Student: Which surface of the target does this binder cover? The target is a zinc finger DksA/TraR C4-type domain-containing protein from Actinomycetota, and the starting design is a 90-residue minibinder.

Target: MAKADGSALPTRKGERAWSEKDVETVRRTLEEDISELTSELAAAEQQAQALAEGFGDTSDDQAESGSFMVEREYQLGIIENSKEQLLQVQDAMKRLVSGNFGICDSCKQPIGKARLLAYPRATQCVECKRAEEAQV

Starting design: SSSERRQLRRTLSNILKNFIEYYFEVQAAGGSEEELRQARQEVINALDDAIVEFGPEITELLKEILEILKNDPEAVAAALEKLKAIIAKL

The two are predicted to dock like this:
């Protein structure tokens, strides 16, 4: 079966076929994203923990406690967002390995090599993404 | 948000690395006019996708780069420099 060798990956009309170099580029991009997101997550978790420890050693300064709480809420938001992005990137890696990479979840047409080289975690083609956002 | 800005920076950096470097590799290898046109079109497609993905915050700047690329076949170096400047500000 196609095991991320590129020749079986879908393209849009007019795109050059996926080469092994293209597939390696996607893999490397995803690996860099995982590393960076893991570091961001670890830093945000450390900051949230430090703020919680300052809050837990609390004096009677309620204004200071409120500031720590707001700042901690901000860090928890970063943690949630980073975890969500990490799941998306890991999902993209799984698709690449399994050979399910490059097909739009919505319309089942090719997402596009250009889009995937720039944004490997994409699960929708640009047309479906636009349609979804136009419903605002 | 700073998370969305980081993601945008990564996406634009990927475009620069994967498509701009490819364009110049084709040019250095003596690629045909059709091969160069194809490589330039891939840059255009990737930037259009970035506009859809990231919305209005970067739209005006990427539109300028797109207009340059669509109207001037020799403009890839100028588009590259503008893209680098946008990335540096993110």
């Amino acid at each position: 079966m196609a095991k991320a060798d590129g020749s079986a990956l879908p393209t849009r009309k007019g795109e050059r076929a996926w080469s092994e170099k293209d597939v390696e580029t996607v893999r490397r991009t995803l690996e860099e994203d995982i590393s960076e997101l893991t570091s961001e997550l670890a830093a945000a978790e450390q900051q949230a923990q430090a703020l919680a420890e300052g809050f837990g050693d609390t004096s009677d300064d309620q204004a200071e406690s409120g500031s720590f709480m707001v700042e901690r809420e901000y860090q928890l938001g970063i943690i949630e967002n980073s975890k969500e992005q990490l799941l998306q990137v890991q999902d993209a890696m799984k698709r690449l390995v399994s050979g399910n990479f490059g097909i739009c979840d919505s319309c089942k047409q090719p997402i596009g090599k250009a889009r995937l080289l720039a944004y490997p975690r994409a699960t929708q083609c640009v047309e479906c993404k636009r349609a979804e956002e136009a419903q605002v | 948000s700073s998370s969305e800005r980081r993601q945008l920076r990564r996406t634009l950096s990927n475009i620069l690395k994967n498509f701009i470097e490819y364009y110049f590799e084709v040019q250095a290898a003596g690629g045909s006019e059709e091969e160069l046109r194809q490589a330039r079109q891939e840059v255009i497609n990737a930037l259009d996708d970035a506009i859809v993905e990231f919305g209005p915050e970067i739209t005006e700047l990427l539109k300028e780069i797109l207009e340059i690329l669509k109207n001037d076949p020799e403009a890839v170096a100028a588009a590259l420099e503008k893209l680098k400047a946008i990335i540096a500000k993110l």

Tutor: It covers a mostly helical surface. Binder helix 1 runs past the target's acidic Glu32, Asp33, Glu36 and Glu40 and over a nonpolar patch formed by Ala114, Leu117 and Ala118. Helix 2 meets the target's Tyr119 and Val126 and the basic Arg115, Lys129 and Arg130. All the structures and outcomes here are computed, and none is confirmed by experiment.

Student: The start is our first working design. Is binding preserved in the variant with Asn14 to Lys and Tyr22 to Val?

Tutor: No, predicted binding is reduced, so neither edit stays. Binder Asn14 hydrogen-bonds to the backbone of target Ala118, and binder Tyr22 lies against and hydrogen-bonds to target Arg16. The variant cannot be placed reliably on the target, and either edit could be responsible.

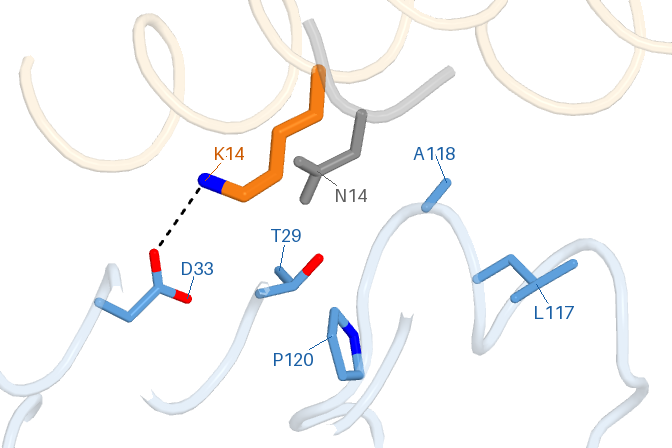
Asn14 to Lys, with the old side chain gray, the new one orange, and target residues including Thr29, Leu117 and Ala118 blue. Here and below, any dashes link polar atoms that lie close in one sampled model; the text counts only contacts that most of the models share.

Student: Judge Glu42 to Leu with Val52 to Ser: does binding drop?

Tutor: Yes, it drops in the prediction, and the start stands. Binder Glu42 only grazes target Arg16, whereas binder Val52 nestles against target Val126, Lys129 and Arg130. Losing that nonpolar contact is a plausible cause, but the variant has no dependable structure to show it.

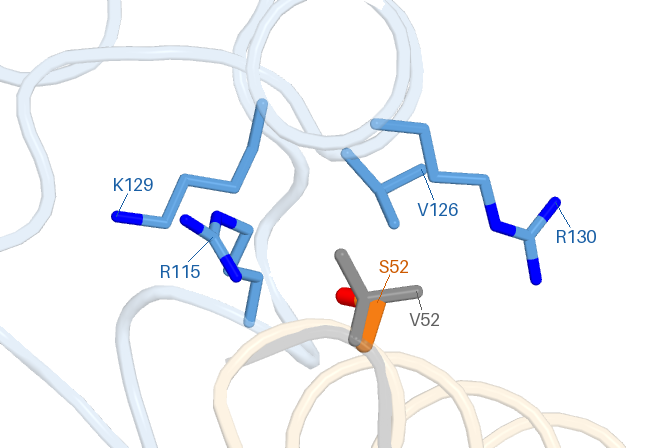
Val52 to Ser, overlaid on the earlier design's pose, near target Val126, Lys129 and Arg130.

Student: Would Lys17 to Tyr with Asp49 to Tyr make it bind any differently?

Tutor: Yes, it is predicted to bind more strongly, and this becomes the working design. Binder position 17 trades a salt bridge with target Glu32 for contact with target Thr25. Binder Tyr49 keeps the aspartate's contacts with target Arg115 and Val126 and adds Ala114, while binder Asp48 gains a salt bridge to target Arg130. The extra packing may help, though neither edit is tested alone.

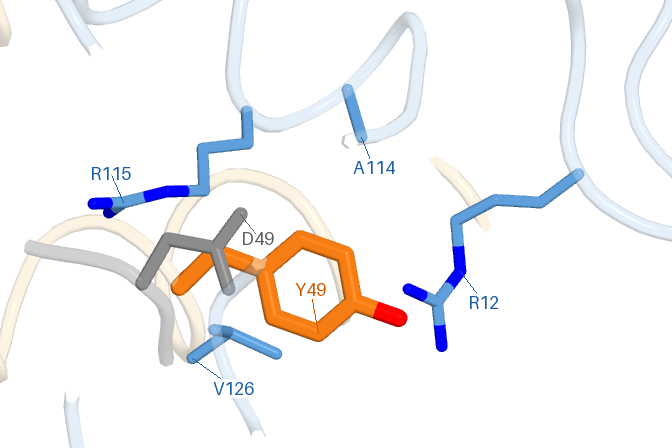
Asp49 to Tyr, with target Ala114, Arg115 and Val126.

Student: Give me a call on Tyr22 to Arg with Tyr49 to Thr: keep, cut, or indifferent?

Tutor: Keep both; predicted binding improves. Binder Thr49 hydrogen-bonds to target Arg115 and touches Tyr119, and binder Gln7 gains hydrogen bonds to target Gln85, Tyr119 and Arg121. Binder Arg22 replaces the tyrosine's packing on target Arg16 with a nearby like charge, which is normally unfavorable. The new hydrogen bonds may outweigh that.

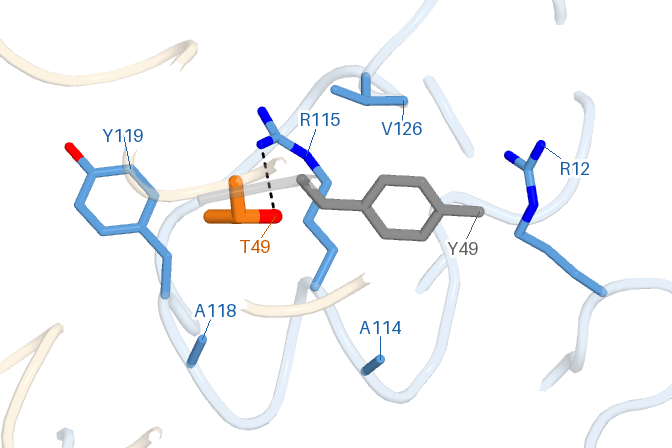
Tyr49 to Thr, with target Arg115, Ala118 and Tyr119.

Student: Is binding preserved in the Glu53 to Asp variant?

Tutor: Yes, it is essentially preserved in the prediction, and the working design keeps Glu53. Either acid forms a salt bridge with target Arg115 and rests on Tyr119. Binder Thr49 loses its hydrogen bond to that arginine, apparently at little cost.

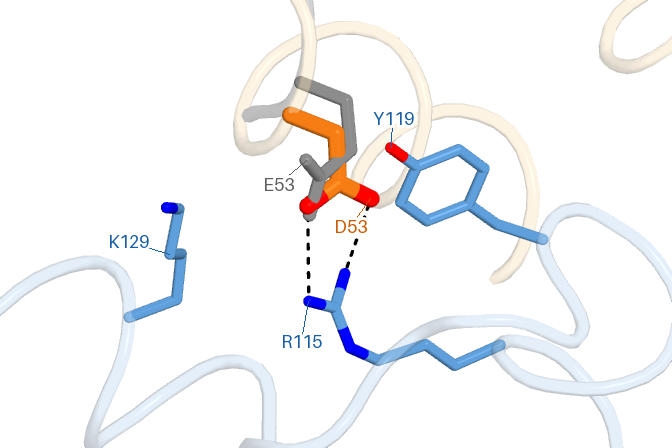
Glu53 to Asp, with target Arg115, Tyr119 and Lys129.

Student: Judge Val52 to Gln: does binding drop?

Tutor: Yes, predicted binding drops sharply, so valine stays. No trustworthy bound arrangement emerges for glutamine. Valine sits against target Val126, Lys129 and Arg130, and lysine and arginine have long hydrocarbon stems, so this spot probably prefers a nonpolar partner despite its charges.

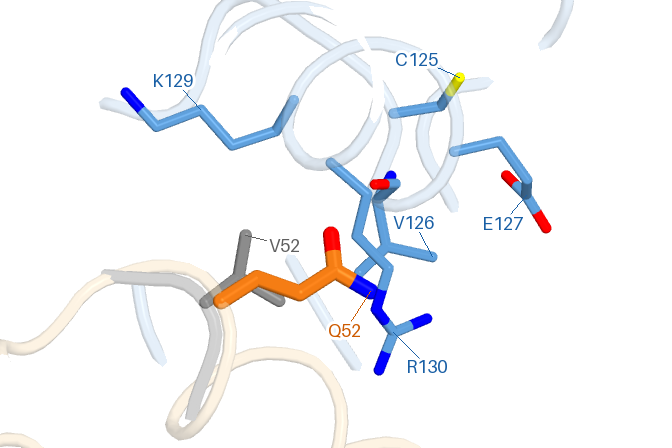
Val52 to Gln, overlaid on the earlier design's pose, near target Val126, Lys129 and Arg130.

Student: Would Phe19 to Ala with Thr49 to Ala bind any differently from the working design?

Tutor: Yes, far more weakly by prediction, so both edits are dropped. They remove the ring that covers target Ala114 and Leu117 and the hydroxyl available to target Arg115. The resulting complex is too uncertain to read, and either loss could matter.

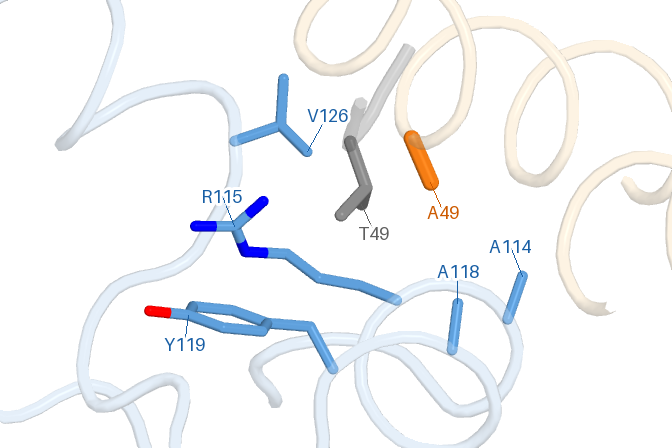
Thr49 to Ala, with target Ala114, Arg115 and Tyr119.

Student: Keep, cut, or indifferent on Phe19 to Tyr with Glu53 to Asp?

Tutor: Cut; predicted binding worsens greatly. Binder Tyr19 still touches target Ala114 and Leu117, and binder Asp53 keeps its salt bridge. Farther off, binder Ser3 and Gln7 lose hydrogen bonds to target Gln85, and Gln7 also lets go of target Tyr119. Since Asp53 alone is neutral, suspicion falls on the tyrosine, whose hydroxyl may suit the nonpolar patch poorly.

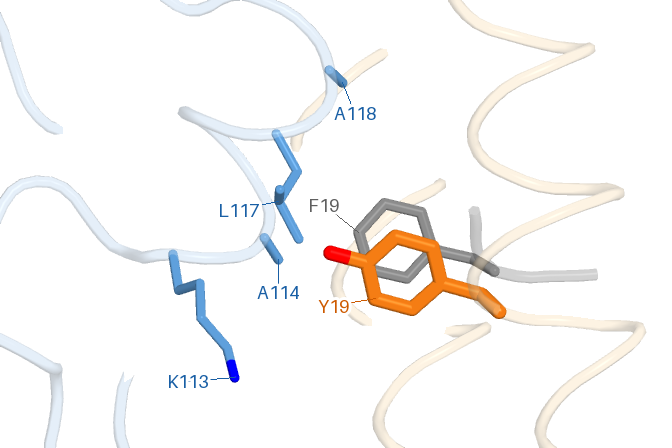
Phe19 to Tyr, with target Lys113, Ala114, Leu117 and Ala118.

Student: Is binding preserved with Thr11 to Ser?

Tutor: Preserved and greatly improved, the prediction says, so Ser11 joins the working design. Threonine simply leans on target Ala118, whereas serine hydrogen-bonds to its backbone. Binder Asn14 gains hydrogen bonds to target Thr29 and the Leu117 backbone. Shedding a methyl group may let helix 1 settle more snugly here, which seems to outweigh binder Ser3 losing its hydrogen bonds and binder Arg6 its salt bridge to target Glu40.

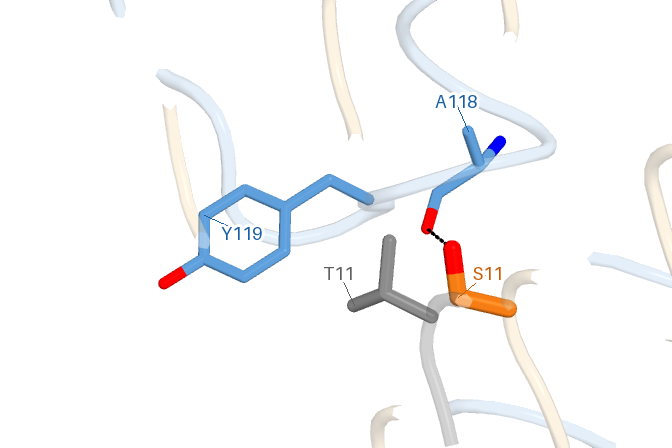
Thr11 to Ser, with target Ala118 and Tyr119.

Student: Judge Arg10 to Gly with Asn14 to Arg: does binding drop?

Tutor: Yes, modelled binding drops, and neither edit is kept. Glycine gives up binder Arg10's salt bridges to target Glu32, Asp33 and Glu36, and it also tends to loosen helices. Binder Arg14 bonds to the backbone of target Leu117 and Ala118 but lacks asparagine's hydrogen bond to target Thr29. The lost charge pairing is a likely contributor.

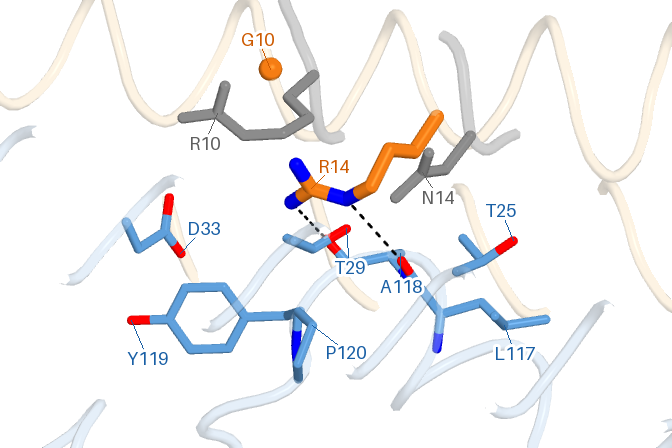
Asn14 to Arg and Arg10 to Gly, with target Thr29, Asp33, Leu117 and Ala118.

Student: Would Phe19 to Leu with Glu53 to Lys bind any differently?

Tutor: Yes, it is expected to bind far more weakly, so the working design is unchanged. Leucine offers target Ala114 and Leu117 less surface than phenylalanine, and lysine puts a positive charge where glutamate pairs with target Arg115. Both explanations are inferences, since the variant has no reliable placement.

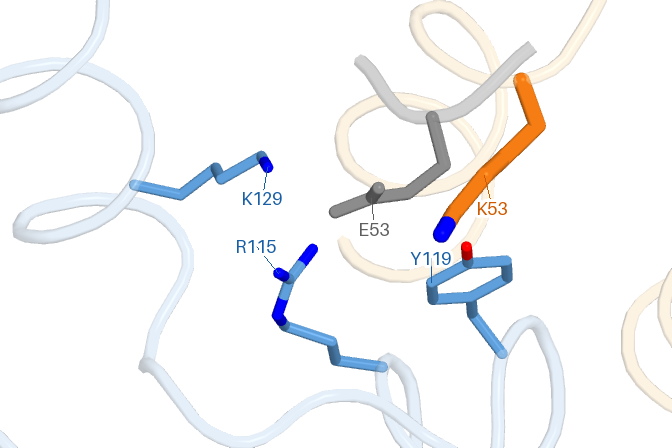
Glu53 to Lys, overlaid on the earlier design's pose, near target Arg115, Tyr119 and Lys129.

Student: What is your call on Ala46 to Leu with Asp48 to Glu?

Tutor: Cut; computed binding is much worse. Binder Ala46 sits against target Ala114, and binder Asp48 pairs with target Arg130. Both replacements are longer and might crowd helix 2 away from the target, though the prediction settles on no clear complex.

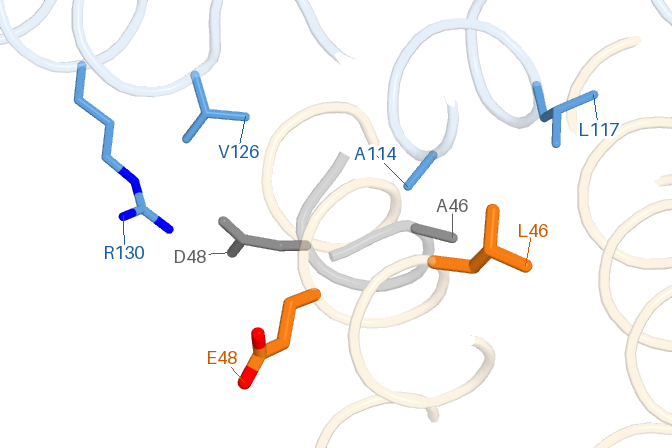
Ala46 to Leu and Asp48 to Glu, with target Ala114, Leu117, Val126 and Arg130.

Student: Is binding preserved with Tyr17 to Trp and Glu53 to Ile?

Tutor: No, predicted binding is greatly reduced, and both are discarded. Binder Tyr17 has no consistent target contact in the working design, while isoleucine cannot reproduce binder Glu53's salt bridge to target Arg115. That points toward the lost acid, but without a credible structure the bulky tryptophan cannot be cleared.

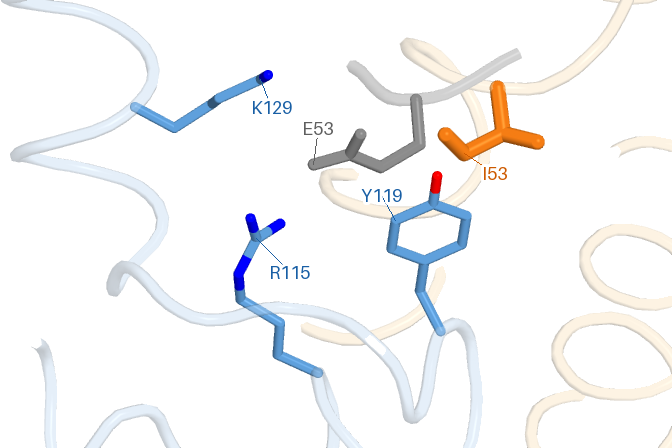
Glu53 to Ile, overlaid on the earlier design's pose, near target Arg115, Tyr119 and Lys129.

Student: Judge Ile15 to Phe with Glu53 to Asp: does binding drop?

Tutor: Yes, it drops steeply in the prediction, so neither is carried forward. Binder Ile15 rests on target Ala118, where a rigid ring may not fit. The variant's position is uncertain, but Asp53 is tolerated alone in an earlier design, making phenylalanine the likelier cause.

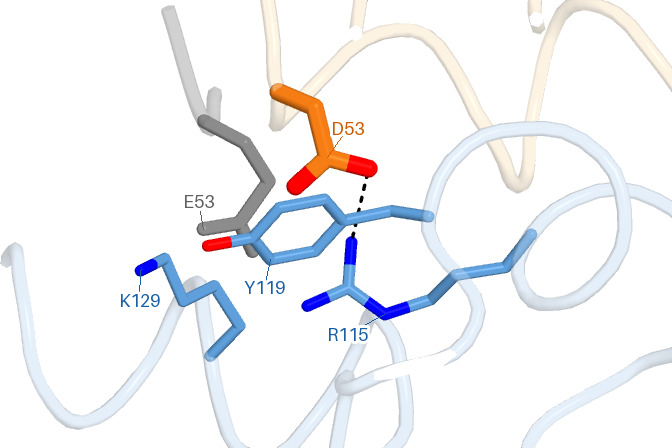
Glu53 to Asp, beside target Arg115, Tyr119 and Lys129.

Student: Would Tyr17 to Glu with Glu53 to Asp bind any differently?

Tutor: Yes, more weakly as modelled, and the working design stands. Neither residue at binder position 17 holds a steady contact, and binder Asp53 still pairs with target Arg115. Elsewhere, binder Ala46 leaves target Ala114 and binder Thr49 loses its hydrogen bond to target Arg115, while other contacts form. These mixed shifts don't clearly explain the decline.

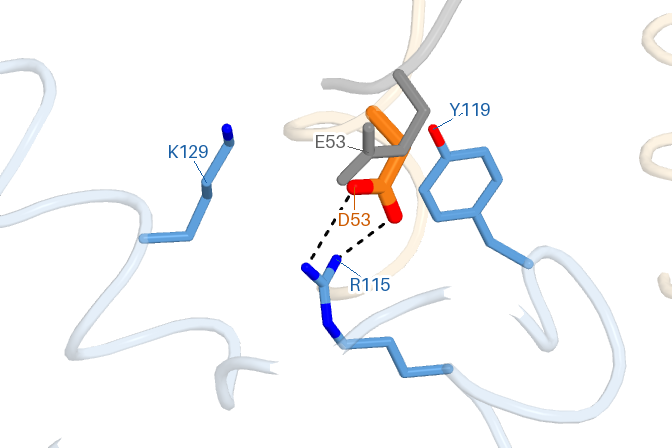
Glu53 to Asp, shown with target Arg115, Tyr119 and Lys129.

Student: Give me a call on Ser3 to Thr with Val52 to Leu.

Tutor: Keep; predicted binding improves, and both enter the working design. Binder Ser3 only brushes target Leu37 and Glu40, whereas threonine hydrogen-bonds to that glutamate. Binder Leu52 lies against target Lys129 and Arg130 as valine does, consistent with a nonpolar preference there. The new hydrogen bond is the visible change, but either edit could supply the gain.

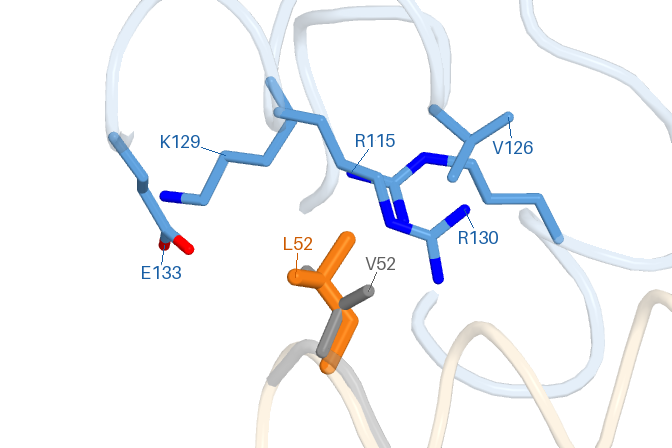
Val52 to Leu, with target Val126, Lys129, Arg130 and Glu133.

Student: Is binding preserved with Ser11 to Ile and Arg22 to Asp?

Tutor: No, it is predicted to be far weaker, so both are rejected. Binder Asp22 turns a like-charge pairing with target Arg16 into a salt bridge, which looks attractive. But binder Ile11 presses on target Ala118 and Tyr119 without serine's backbone hydrogen bond. Binder Asn14 also loses its bond to target Leu117, and binder Ile15 its contact with target Ala118. Bulk at position 11 may pry this region apart.

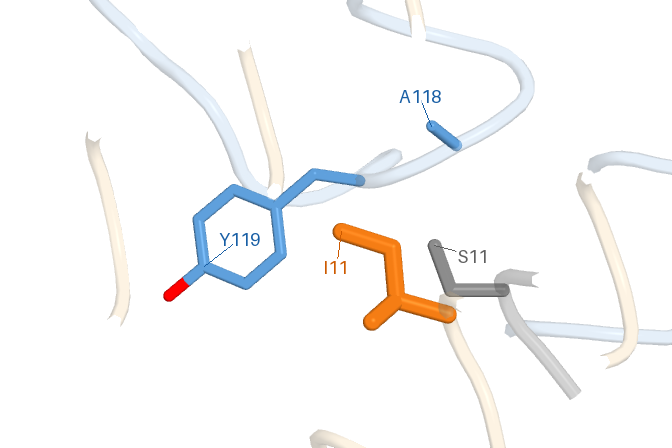
Ser11 to Ile, with target Ala118 and Tyr119.

Student: Judge Arg6 to Glu with Gln7 to Leu: does binding drop?

Tutor: No, predicted binding holds steady, and the working design stays as it is. Binder position 6 touches target Glu36 with either charge. Binder Leu7 exchanges hydrogen bonds to target Gln85 and Arg121 for contact with Asp33 and Glu36, while binder Arg10 loses its salt bridge to that glutamate. Gains and losses may roughly cancel.

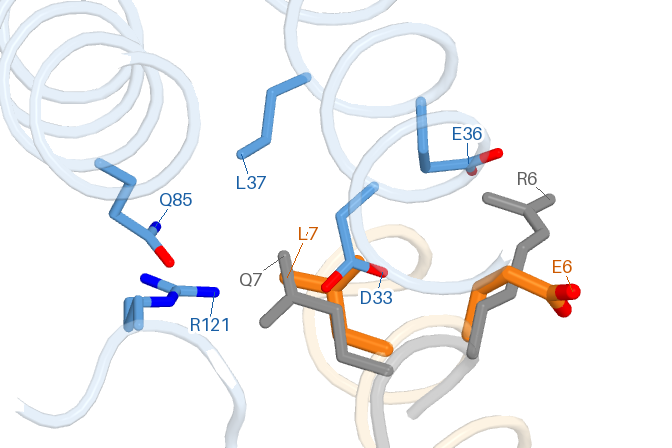
Gln7 to Leu and Arg6 to Glu, with target Asp33, Glu36, Gln85 and Arg121.

Student: Would Gln7 to Lys with Thr49 to Asp bind any differently?

Tutor: Yes, far more weakly in the prediction, so neither is adopted. Lysine brings a positive charge where glutamine hydrogen-bonds to target Arg121. Aspartate could pair with target Arg115, but its charge may be awkward where threonine lies against target Ala118 and Tyr119. With no dependable complex, the cause stays open.

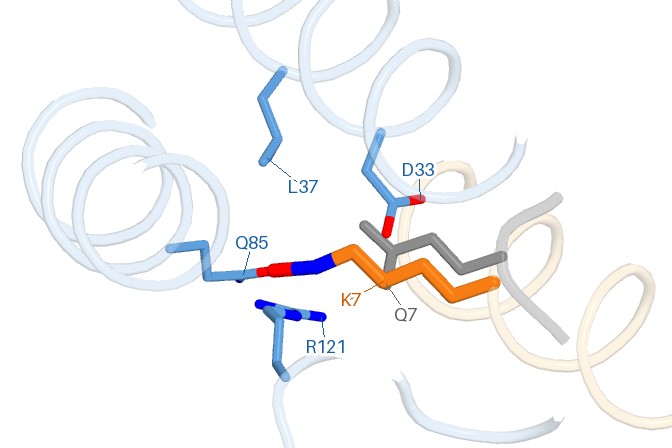
Gln7 to Lys, with target Asp33, Leu37, Gln85 and Arg121.

Student: Which design comes out best overall?

Tutor: The working design carrying Ser3 to Thr, Thr11 to Ser, Lys17 to Tyr, Tyr22 to Arg, Asp49 to Thr and Val52 to Leu. It is predicted to bind far better than the start, and its interface is modelled with confidence.

Final design: SSTERRQLRRSLSNILYNFIERYFEVQAAGGSEEELRQARQEVINALDTAILEFGPEITELLKEILEILKNDPEAVAAALEKLKAIIAKL

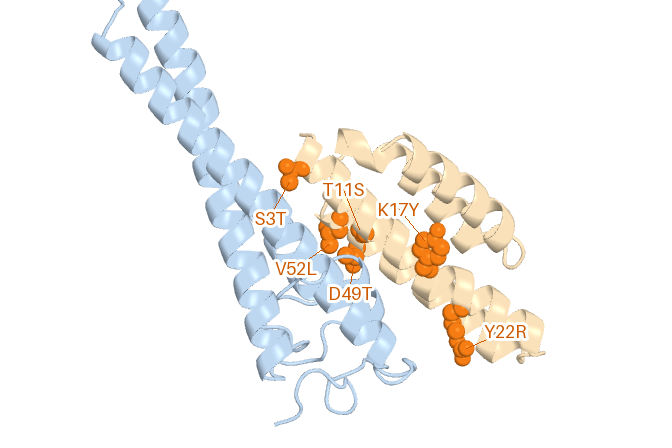
The whole final complex, with the target pale blue, the binder pale orange, and side chains that differ from the start as orange spheres.

Student: So what does this target want from a binder?

Tutor: The predictions favor a close fit around target Ala114, Leu117 and Ala118. The clearest evidence is for a small hydrogen-bond donor, serine, at binder position 11. Binder Asn14 also bonds to the target backbone there, while binder Ile15, Phe19 and Ala46 supply nonpolar contact. Variants altering those four fare worse, though always with another edit present.

Around that center, the predictions favor complementary charges: binder Arg10 facing target Glu32, Asp33 and Glu36, binder Asp48 facing target Arg130, and an acid at binder position 53 facing target Arg115. They also favor threonine at binder position 49 and a nonpolar side chain, valine or leucine, at 52. Binder positions 6 and 7 accept some change, though the variant with Lys7 fares badly.

The predictions argue against a polar residue at binder position 52 and, less certainly because the edits come in pairs, against extra bulk at 11, 15 or 46, replacing Phe19, and removing the charge at 10 or 53. A new salt bridge at the edge is unlikely to make up for a disturbed fit around target Ala118.